# Fitting a nanobody to a YceI-like protein

The surface this nanobody covers is mostly beta sheet, bordered by loops and a short stretch of helix. Threonines and hydrophobic side chains share it with lysines, glutamates and arginine. It belongs to a lipid/polyisoprenoid-binding YceI-like domain-containing protein from Verrucomicrobiota.

Target sequence: MKLSLCLFCLMAGSALADTSRWSGTSAISFDGTSTLHDWGGKVAAKPFATTVTTDAAGNPTRVEAIVTVEVAKMDTAEAKRDENMLKAMQATAYPLITGVIDTPFTALHQGDAVPVTLPLKLNMLGKTQTLTGRISHWQQQGDKASFDLDFELSLKKSDIKVPSVLLIIRVGDTIKVHAAVSLKRNPS

Starting nanobody: QVQLQESGGGLVQAGGSLRLSCAAAGRISSILIMGWFRQAPGKEREFVGTMQFGGGYTYYADSVKGRFIISRDNAKNTVYLQMNSLKPEDTAVYYCAALGSPVGSDDFQWYWGQGTQVTVSS

A model of the two together, with the target as the first chain:
């Protein structure tokens, strides 16, 4: 045979998945182009939780996070552009942008020099898109970690309607998003 | 279809309390977030607070932090908004909102209730 009853009890006690909980913040910037000038904006994500699941041997297996942004708090440093952006984002009907991450840990990092591709689902304007982000500049020291996350959005694929000014000034379709993420592990 | 139903609104004196509830019903397979928004006459709808269902984490607008508390029934798709120390500026229609996935879909979307009136008299 294999294992004694006492050994099964010990292994059963060790076989439970364990979780660690982290409190997160993110400063987010976004950059776009136009035929006249490049433009950009900033927003802070609402504080969020990140859960990391480990197997019985202690290896990380899964990362989960839900991150929200209030559309009304996005700031492009110009009041008229902020107003137009809120209208284009239909902020009254869709006041939140939500990113959902539920990812196997092996997709986050496979080595110090290799960027990690992070799948995420972004709900914006009532629609969910699956996007691919890149993690870079990972640092961890004790109960703190930080990293950058970068991804791109298409205005057309997001159904964001941007007014053209006299058909002369056009906003570029691609929006680059940069998120600086800070995590702090919560006590057990 | 997924439907959200608010209840508990009414008229209350400044400094008083009210408790709103919101139940999600219909063909929904999961809820990630439920929460509350409000809209005063002539103003844009504004965020009040949300709760993430995984882990129960809550987030509040600065204007209500410390006075409003979001909670849920663990066994149900129901959230509550306990509103304490109410002020006339809290007068608004309060809308329940949920981010969830309908049955048969891997995608998430926001659902909105019809709203319940809260009036705070001075």
């Amino acid at each position: 045979m294999k294992l004694s009853l006492c050994l099964f009890c010990l292994m059963a006690g060790s076989a439970l998945a364990d979780t660690s909980r982290w409190s997160g913040t993110s400063a987010i910037s976004f950059d776009g182009t136009s035929t006249l000038h490049d433009w950009g904006g900033k927003v802070a994500a609402k504080p969020f939780a990140t859960t990391v699941t480990t197997d019985a041997a202690g290896n990380p297996t899964r990362v989960e996070a839900i991150v929200t942004v209030e559309v009304a708090k996005m700031d492009t440093a110009e009041a008229k552009r902020d107003e137009n952006m809120l209208k284009a984002m239909q902020a009254t009907a869709y006041p939140l942008i939500t990113g959902v991450i539920d990812t196997p840990f092996t997709a986050l990092h496979q080595g110090d020099a290799v960027p990690v591709t992070l799948p995420l689902k972004l709900n914006m304007l009532g629609k969910t898109q699956t996007l691919t982000g890149r993690i870079s500049h990972w640092q961890q020291q004790g109960d703190k970690a930080s990293f950058d996350l970068d991804f791109e959005l298409s205005l057309k694929k997001s159904d964001i309607k941007v007014p053209s000014v006299l058909l002369i000034i056009r906003v570029g379709d691609t929006i680059k998003v940069h998120a600086a993420v800070s995590l702090k592990r919560n006590p057990s | 279809q997924v439907q959200l139903q608010e209840s508990g609104g009414g008229l209350v004196q400044a400094g008083g309390s009210l408790r709103l509830s919101c139940a999600a019903a219909g063909r929904i397979s999961s809820i990630l977030i439920m929460g509350w928004f409000r809209q005063a006459p002539g103003k844009e709808r504004e965020f009040v607070g949300t709760m993430q269902f995984g882990g129960g984490y809550t987030y509040y607008a600065d204007s209500v932090k410390g006075r409003f508390i979001i909670s849920r029934d663990n066994a149900k798709n129901t959230v509550y908004l306990q509103m304490n120390s109410l002020k006339p500026e809290d007068t608004a229609v309060y809308y329940c909102a949920a981010l969830g996935s309908p049955v048969g879909s891997d995608d998430f979307q926001w659902y909105w209730g019809q709203g319940t009136q809260v009036t705070v008299s001075s």

Every structure and outcome here is computed rather than measured. Residues are numbered sequentially along each chain, without an antibody numbering scheme, and CDR1 to CDR3 are the nanobody's variable loops. Each round makes swaps in the working design, meaning the best one so far, and is judged against it.

1. D107P is worth a look, because it is predicted to impair binding. Asp107, in the binder's CDR3, rests against target Thr128, and with proline there the complex cannot be modelled reliably. Both neighbors of Asp107 make backbone hydrogen bonds to the target, so proline may restrict a stretch whose shape matters. Aspartate stays.

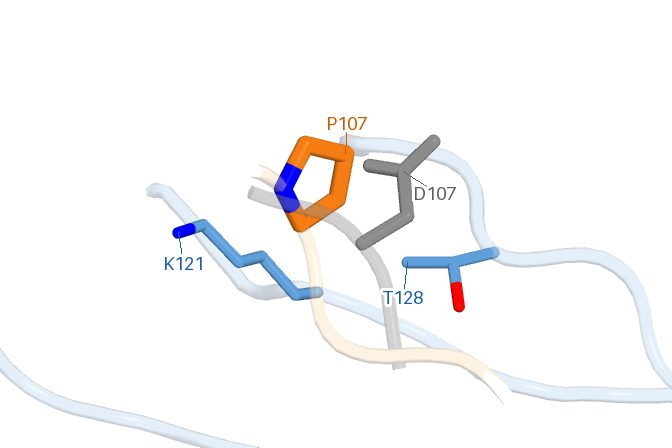
D107P near target Lys121 and Thr128, with the old side chain in gray, the new one in orange and target residues in blue. The close-ups each come from a single predicted structure, whose polar contacts are dashed; some don't hold up in repeat predictions, and the text doesn't count them.

2. The variant with Q52W and F108L, set against the working design, is a far weaker predicted binder. In CDR2, Gln52 lies against target Ile66. In CDR3, Phe108 touches target Val100 and Lys121 while its backbone hydrogen-bonds to Asn123 and Thr128. The variant has no trustworthy placement, and this round alone cannot divide the blame. Neither swap is kept.

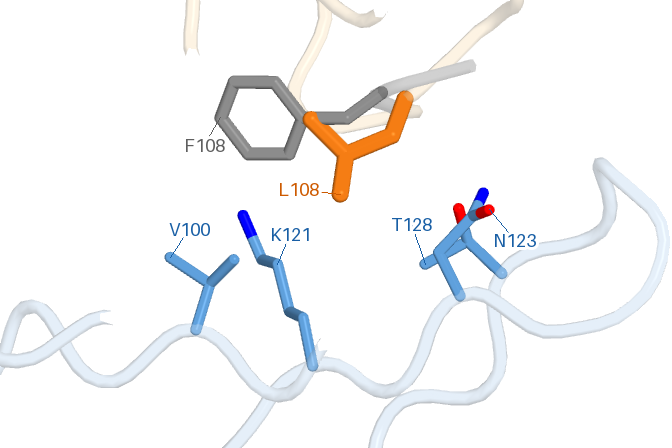
F108L with target Val100, Lys121, Asn123 and Thr128.

3. For Q52W alone, the computed effect on binding is strongly unfavorable. Binder Gln52 fits against target Ile66, whereas the tryptophan version finds no convincing way to sit on the target, perhaps because the ring is too bulky. This swap could account for the previous loss without any help from F108L. Glutamine stays.

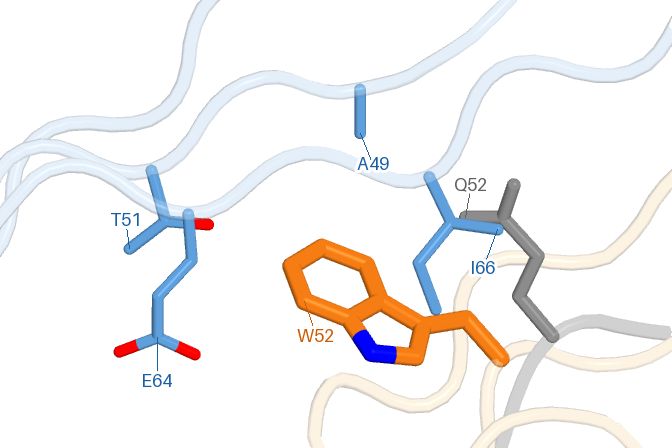
Q52W with target Ala49, Thr51, Glu64 and Ile66.

4. In silico, G55A with L99V should lower affinity. Gly55 in CDR2 only grazes target Arg21, and Leu99 in CDR3 leans on target Thr98. Alanine limits backbone freedom and valine shortens the side chain's reach. Either might matter, but the variant's structure is too uncertain to tell, and both are dropped.

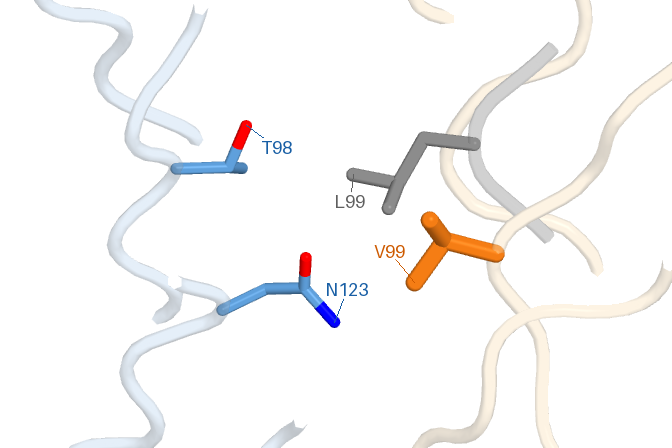
L99V with target Thr98 and Asn123.

5. D107H with F108N gets an unfavorable prediction. These CDR3 positions originally meet target Val100, Lys121, Asn123 and Thr128, and no dependable arrangement emerges after the swaps. Losing a negative charge near the target's lysines could hurt, as could losing a hydrophobic ring. The starting sequence remains the working design.

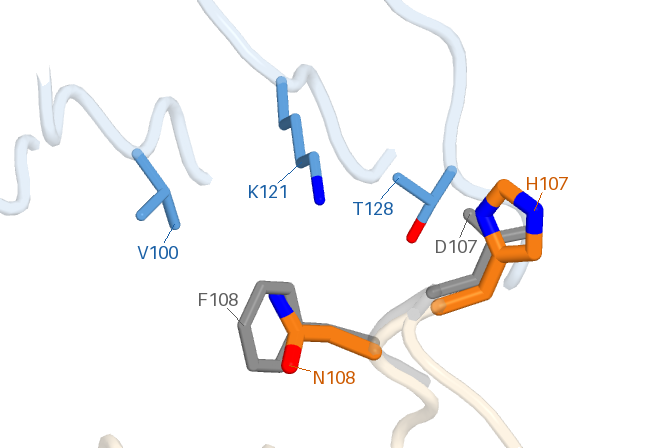
D107H and F108N with target Val100, Lys121 and Thr128.

6. Y59E is worth a look, because it is predicted to improve binding. Tyr59 in CDR2 lies along target Lys46, Pro47 and Phe48 and hydrogen-bonds to the Pro47 backbone. Glutamate keeps only the packing against Pro47, and binder Phe37 loses touch with target Pro95, so the contacts do not explain the gain. A negative charge may suit the neighborhood of Lys46, although no salt bridge appears. Y59E joins the working design.

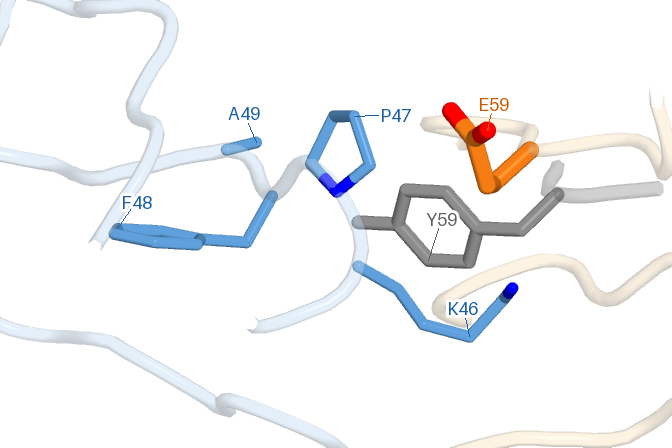
Y59E with target Lys46, Pro47, Phe48 and Ala49.

7. The Q52W variant, set against this new working design, is a weaker binder in the model. Binder Gln52 now both touches target Ile66 and hydrogen-bonds to its backbone. Tryptophan spreads across target Ala49, Glu64, Ala65 and Ile66 but gives up that bond. A well-placed polar group seems to be worth more here than extra surface, and glutamine stays.

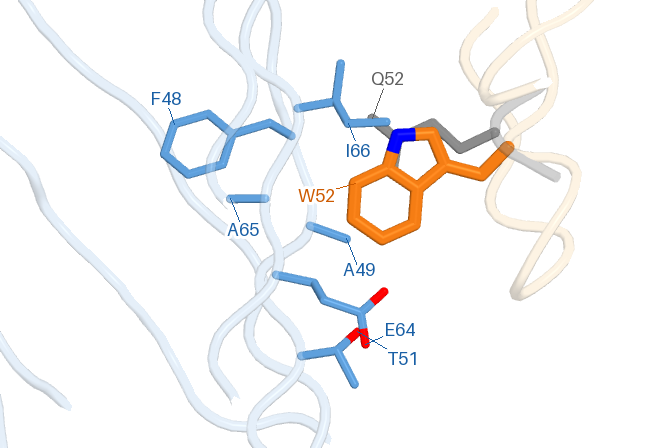
Q52W with target Phe48, Ala49, Thr51, Glu64, Ala65 and Ile66.

8. For G54R, the computed effect on binding is about nil. Gly54 in CDR2 has no consistent partner on the target. Arginine reaches target Glu64 and forms a salt bridge, but also comes close to the positive charge of target Arg62. Attraction and repulsion may roughly cancel, and the swap is not kept.

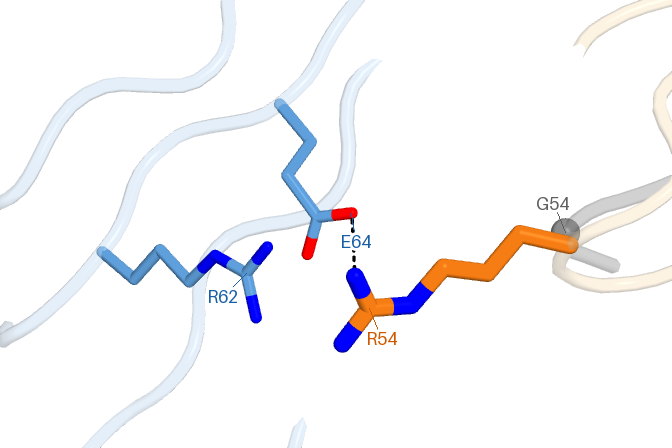
G54R with target Arg62 and Glu64.

9. In silico, E59Y with W110T should lower affinity sharply. Binder Glu59 touches target Pro47, while Trp110 in CDR3 rests on target Leu96 and hydrogen-bonds to Thr98. The variant cannot be placed with confidence. Restoring tyrosine undoes an earlier gain, and threonine probably cannot cover what tryptophan did, though its share of the loss is not isolated. Both are discarded.

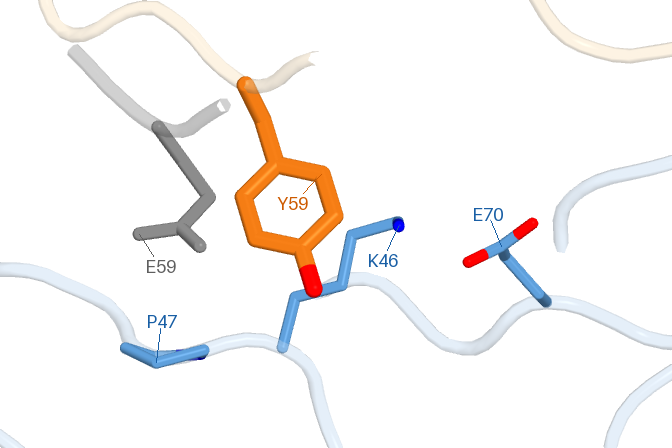
E59Y with target Lys46, Pro47 and Glu70.

10. Q52F with D106G gets a strongly unfavorable prediction. Binder Gln52 bonds to the backbone of target Ile66, and the backbone of Asp106 in CDR3 bonds to target Lys121. Phenylalanine cannot make the first bond, and glycine may loosen the loop that makes the second. With no reliable structure for the variant, these remain guesses. Neither swap goes forward.

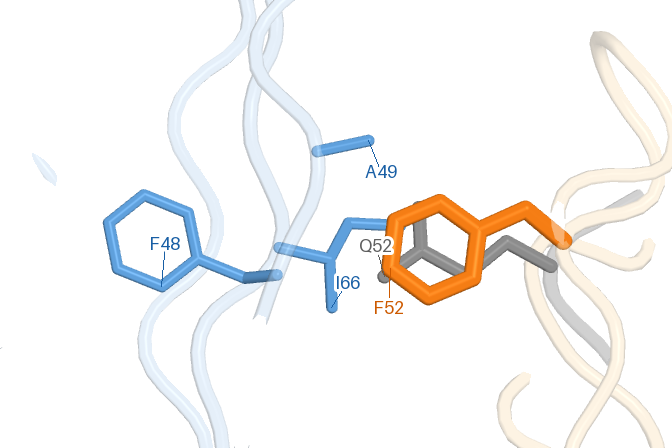
Q52F with target Phe48, Ala49 and Ile66.

11. E59F is worth a look, because it is predicted to impair binding. Binder residue 59 trades its contact with target Pro47 for one with Lys46. Elsewhere, binder Leu99 picks up target Asn123, and binder Trp110 moves its hydrogen bond from target Thr98 to Asn123. Glutamate has now outdone both tyrosine and phenylalanine, which suggests that its charge matters, and it stays.

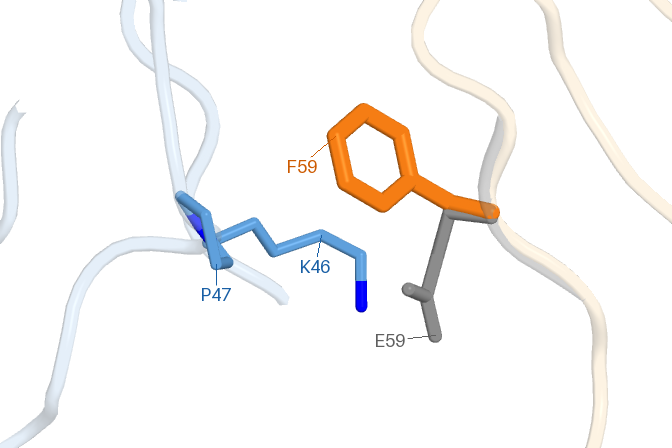
E59F with target Lys46 and Pro47, the old binder overlaid on the new pose.

12. The variant with Y57T and F108Y, set against the working design, is a far weaker predicted binder. Tyr57 in CDR2 covers target Pro47, Phe48 and Ala49 and hydrogen-bonds to the backbone there, whereas threonine merely brushes Arg21 and Ala49. At binder position 108, tyrosine keeps the backbone bonds but shifts its packing from target Lys121 to Val100. Binder Phe37 also regains target Pro95. Losing Tyr57 looks the likelier cause, though the swaps are not tested separately. Both are dropped.

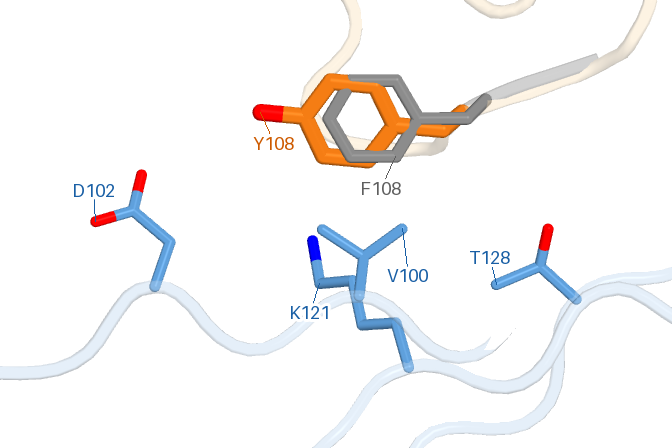
F108Y with target Val100, Asp102, Lys121 and Thr128.

13. For G55R, the computed effect on binding is favorable. Where binder Gly55 hardly reached target Arg21, arginine lies against target Thr51 and forms a salt bridge with Glu64, despite the like charge of Arg21 nearby. In the binder's framework, Phe37 gains contact with target Pro95 and Trp112 bonds to the backbone of target Ala93, while CDR3's Trp110 loses its bond to target Thr98. The extra contacts may be why this arginine helps when the one at position 54 did not. G55R is carried forward.

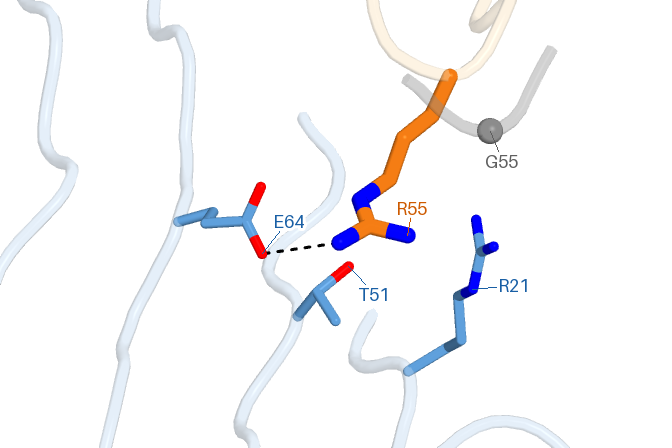
G55R with target Arg21, Thr51 and Glu64.

14. In silico, E59R with F108G should lower affinity greatly. Binder Glu59 sits against target Lys46 and Pro47, and the backbone of binder Phe108 bonds to target Asn123 and Thr128. The variant yields no credible complex. Arginine might repel Lys46, and glycine might leave CDR3 too flexible. The working design is unchanged.

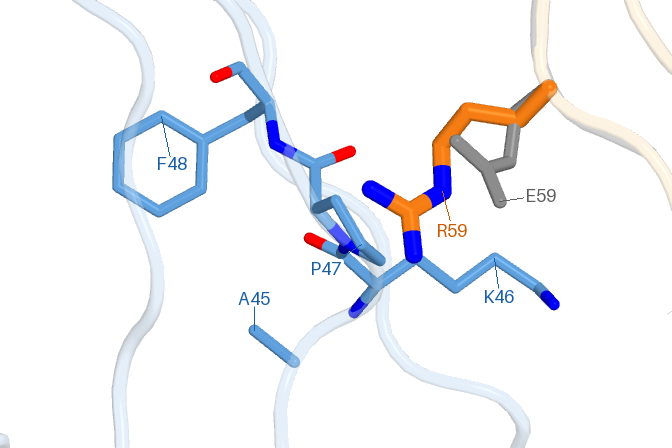
E59R with target Ala45, Lys46, Pro47 and Phe48, the variant overlaid on the earlier design's pose.

15. T50I gets an unfavorable prediction. Thr50 in CDR2 only skims target Leu96, and isoleucine makes similarly faint contact with Thr68 and Leu96. These contacts do not explain the loss. Threonine stays.

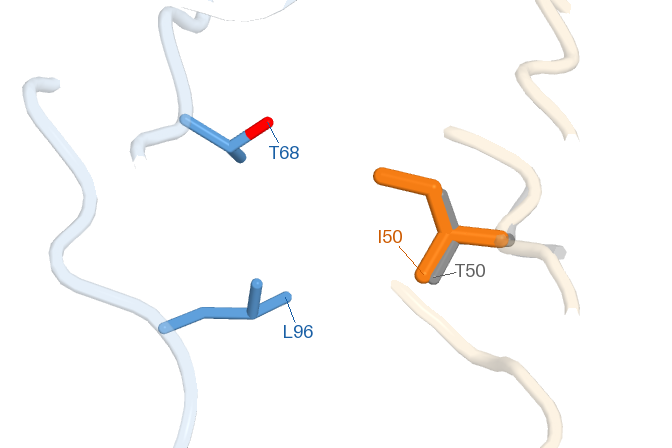
T50I with target Thr68 and Leu96.

16. L99Q with F108L is worth a look, because the pair is predicted to improve binding. Binder Leu99 simply leans on target Thr98, whereas glutamine hydrogen-bonds to both Thr98 and Asn123, plausibly a better match for these polar residues. Binder Leu108 keeps the backbone bond to target Asn123 and nestles against it, but loses the bond to Thr128. Binder Asp106 and Asp107 take up bonds to Thr128 instead, and Asp107 also meets target Lys127, while binder Phe37 loses target Leu96. Neither swap can claim the credit alone, and both are kept.

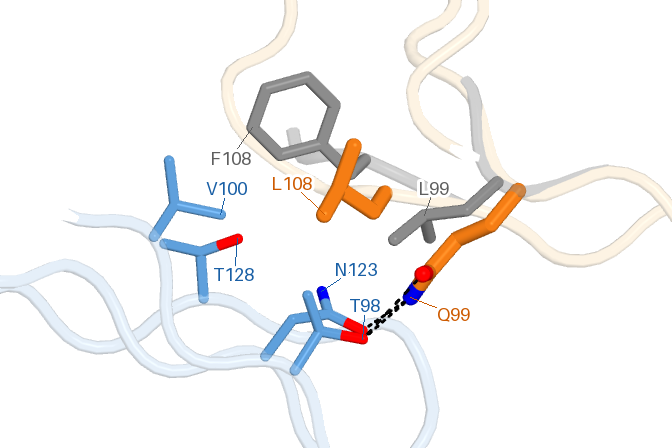
L99Q and F108L with target Thr98, Val100, Asn123 and Thr128.

The best design overall carries G55R, Y59E, L99Q and F108L. It is predicted to bind far better than the starting nanobody, and its interface is modelled with confidence.

Final sequence: QVQLQESGGGLVQAGGSLRLSCAAAGRISSILIMGWFRQAPGKEREFVGTMQFGRGYTEYADSVKGRFIISRDNAKNTVYLQMNSLKPEDTAVYYCAAQGSPVGSDDLQWYWGQGTQVTVSS

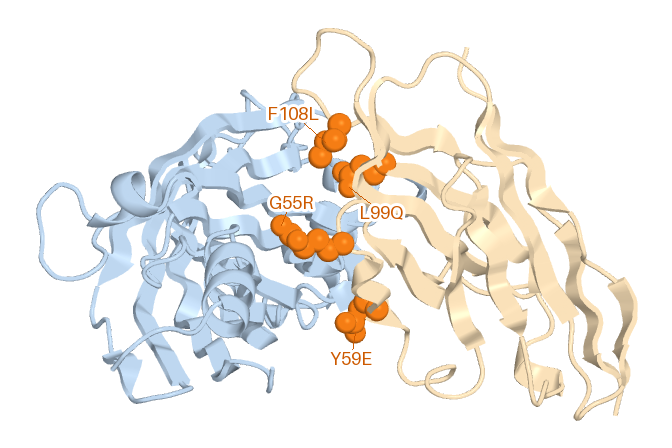
The whole final complex, with the target in pale blue, the binder in pale orange and the side chains that differ from the start as orange spheres.

So what does this target want from a binder? In CDR2, the predictions favor glutamine at 52 and tyrosine at 57, which hydrogen-bond to the target backbone at Ile66 and Pro47. They also favor carefully placed charges: arginine at 55, within reach of target Glu64, and glutamate at 59, beside target Lys46.

In CDR3, they favor polar Gln99 together with Leu108, both meeting target Asn123. Binder Asp106 and Asp107 end up in salt bridges with target Lys121 and Lys127, in a stretch also held by backbone hydrogen bonds. The binder's aromatic Phe37, Trp110 and Trp112 cover the patch around target Pro95.

The predictions disfavor tryptophan at binder position 52, aromatic rings at 59, proline at 107 and isoleucine at 50. Shrinking Tyr57 or Trp110, or putting glycine at 106 or 108, also looks risky, though that evidence comes only from paired swaps. On this surface, the models tend to reward matched hydrogen bonds and charges over added bulk.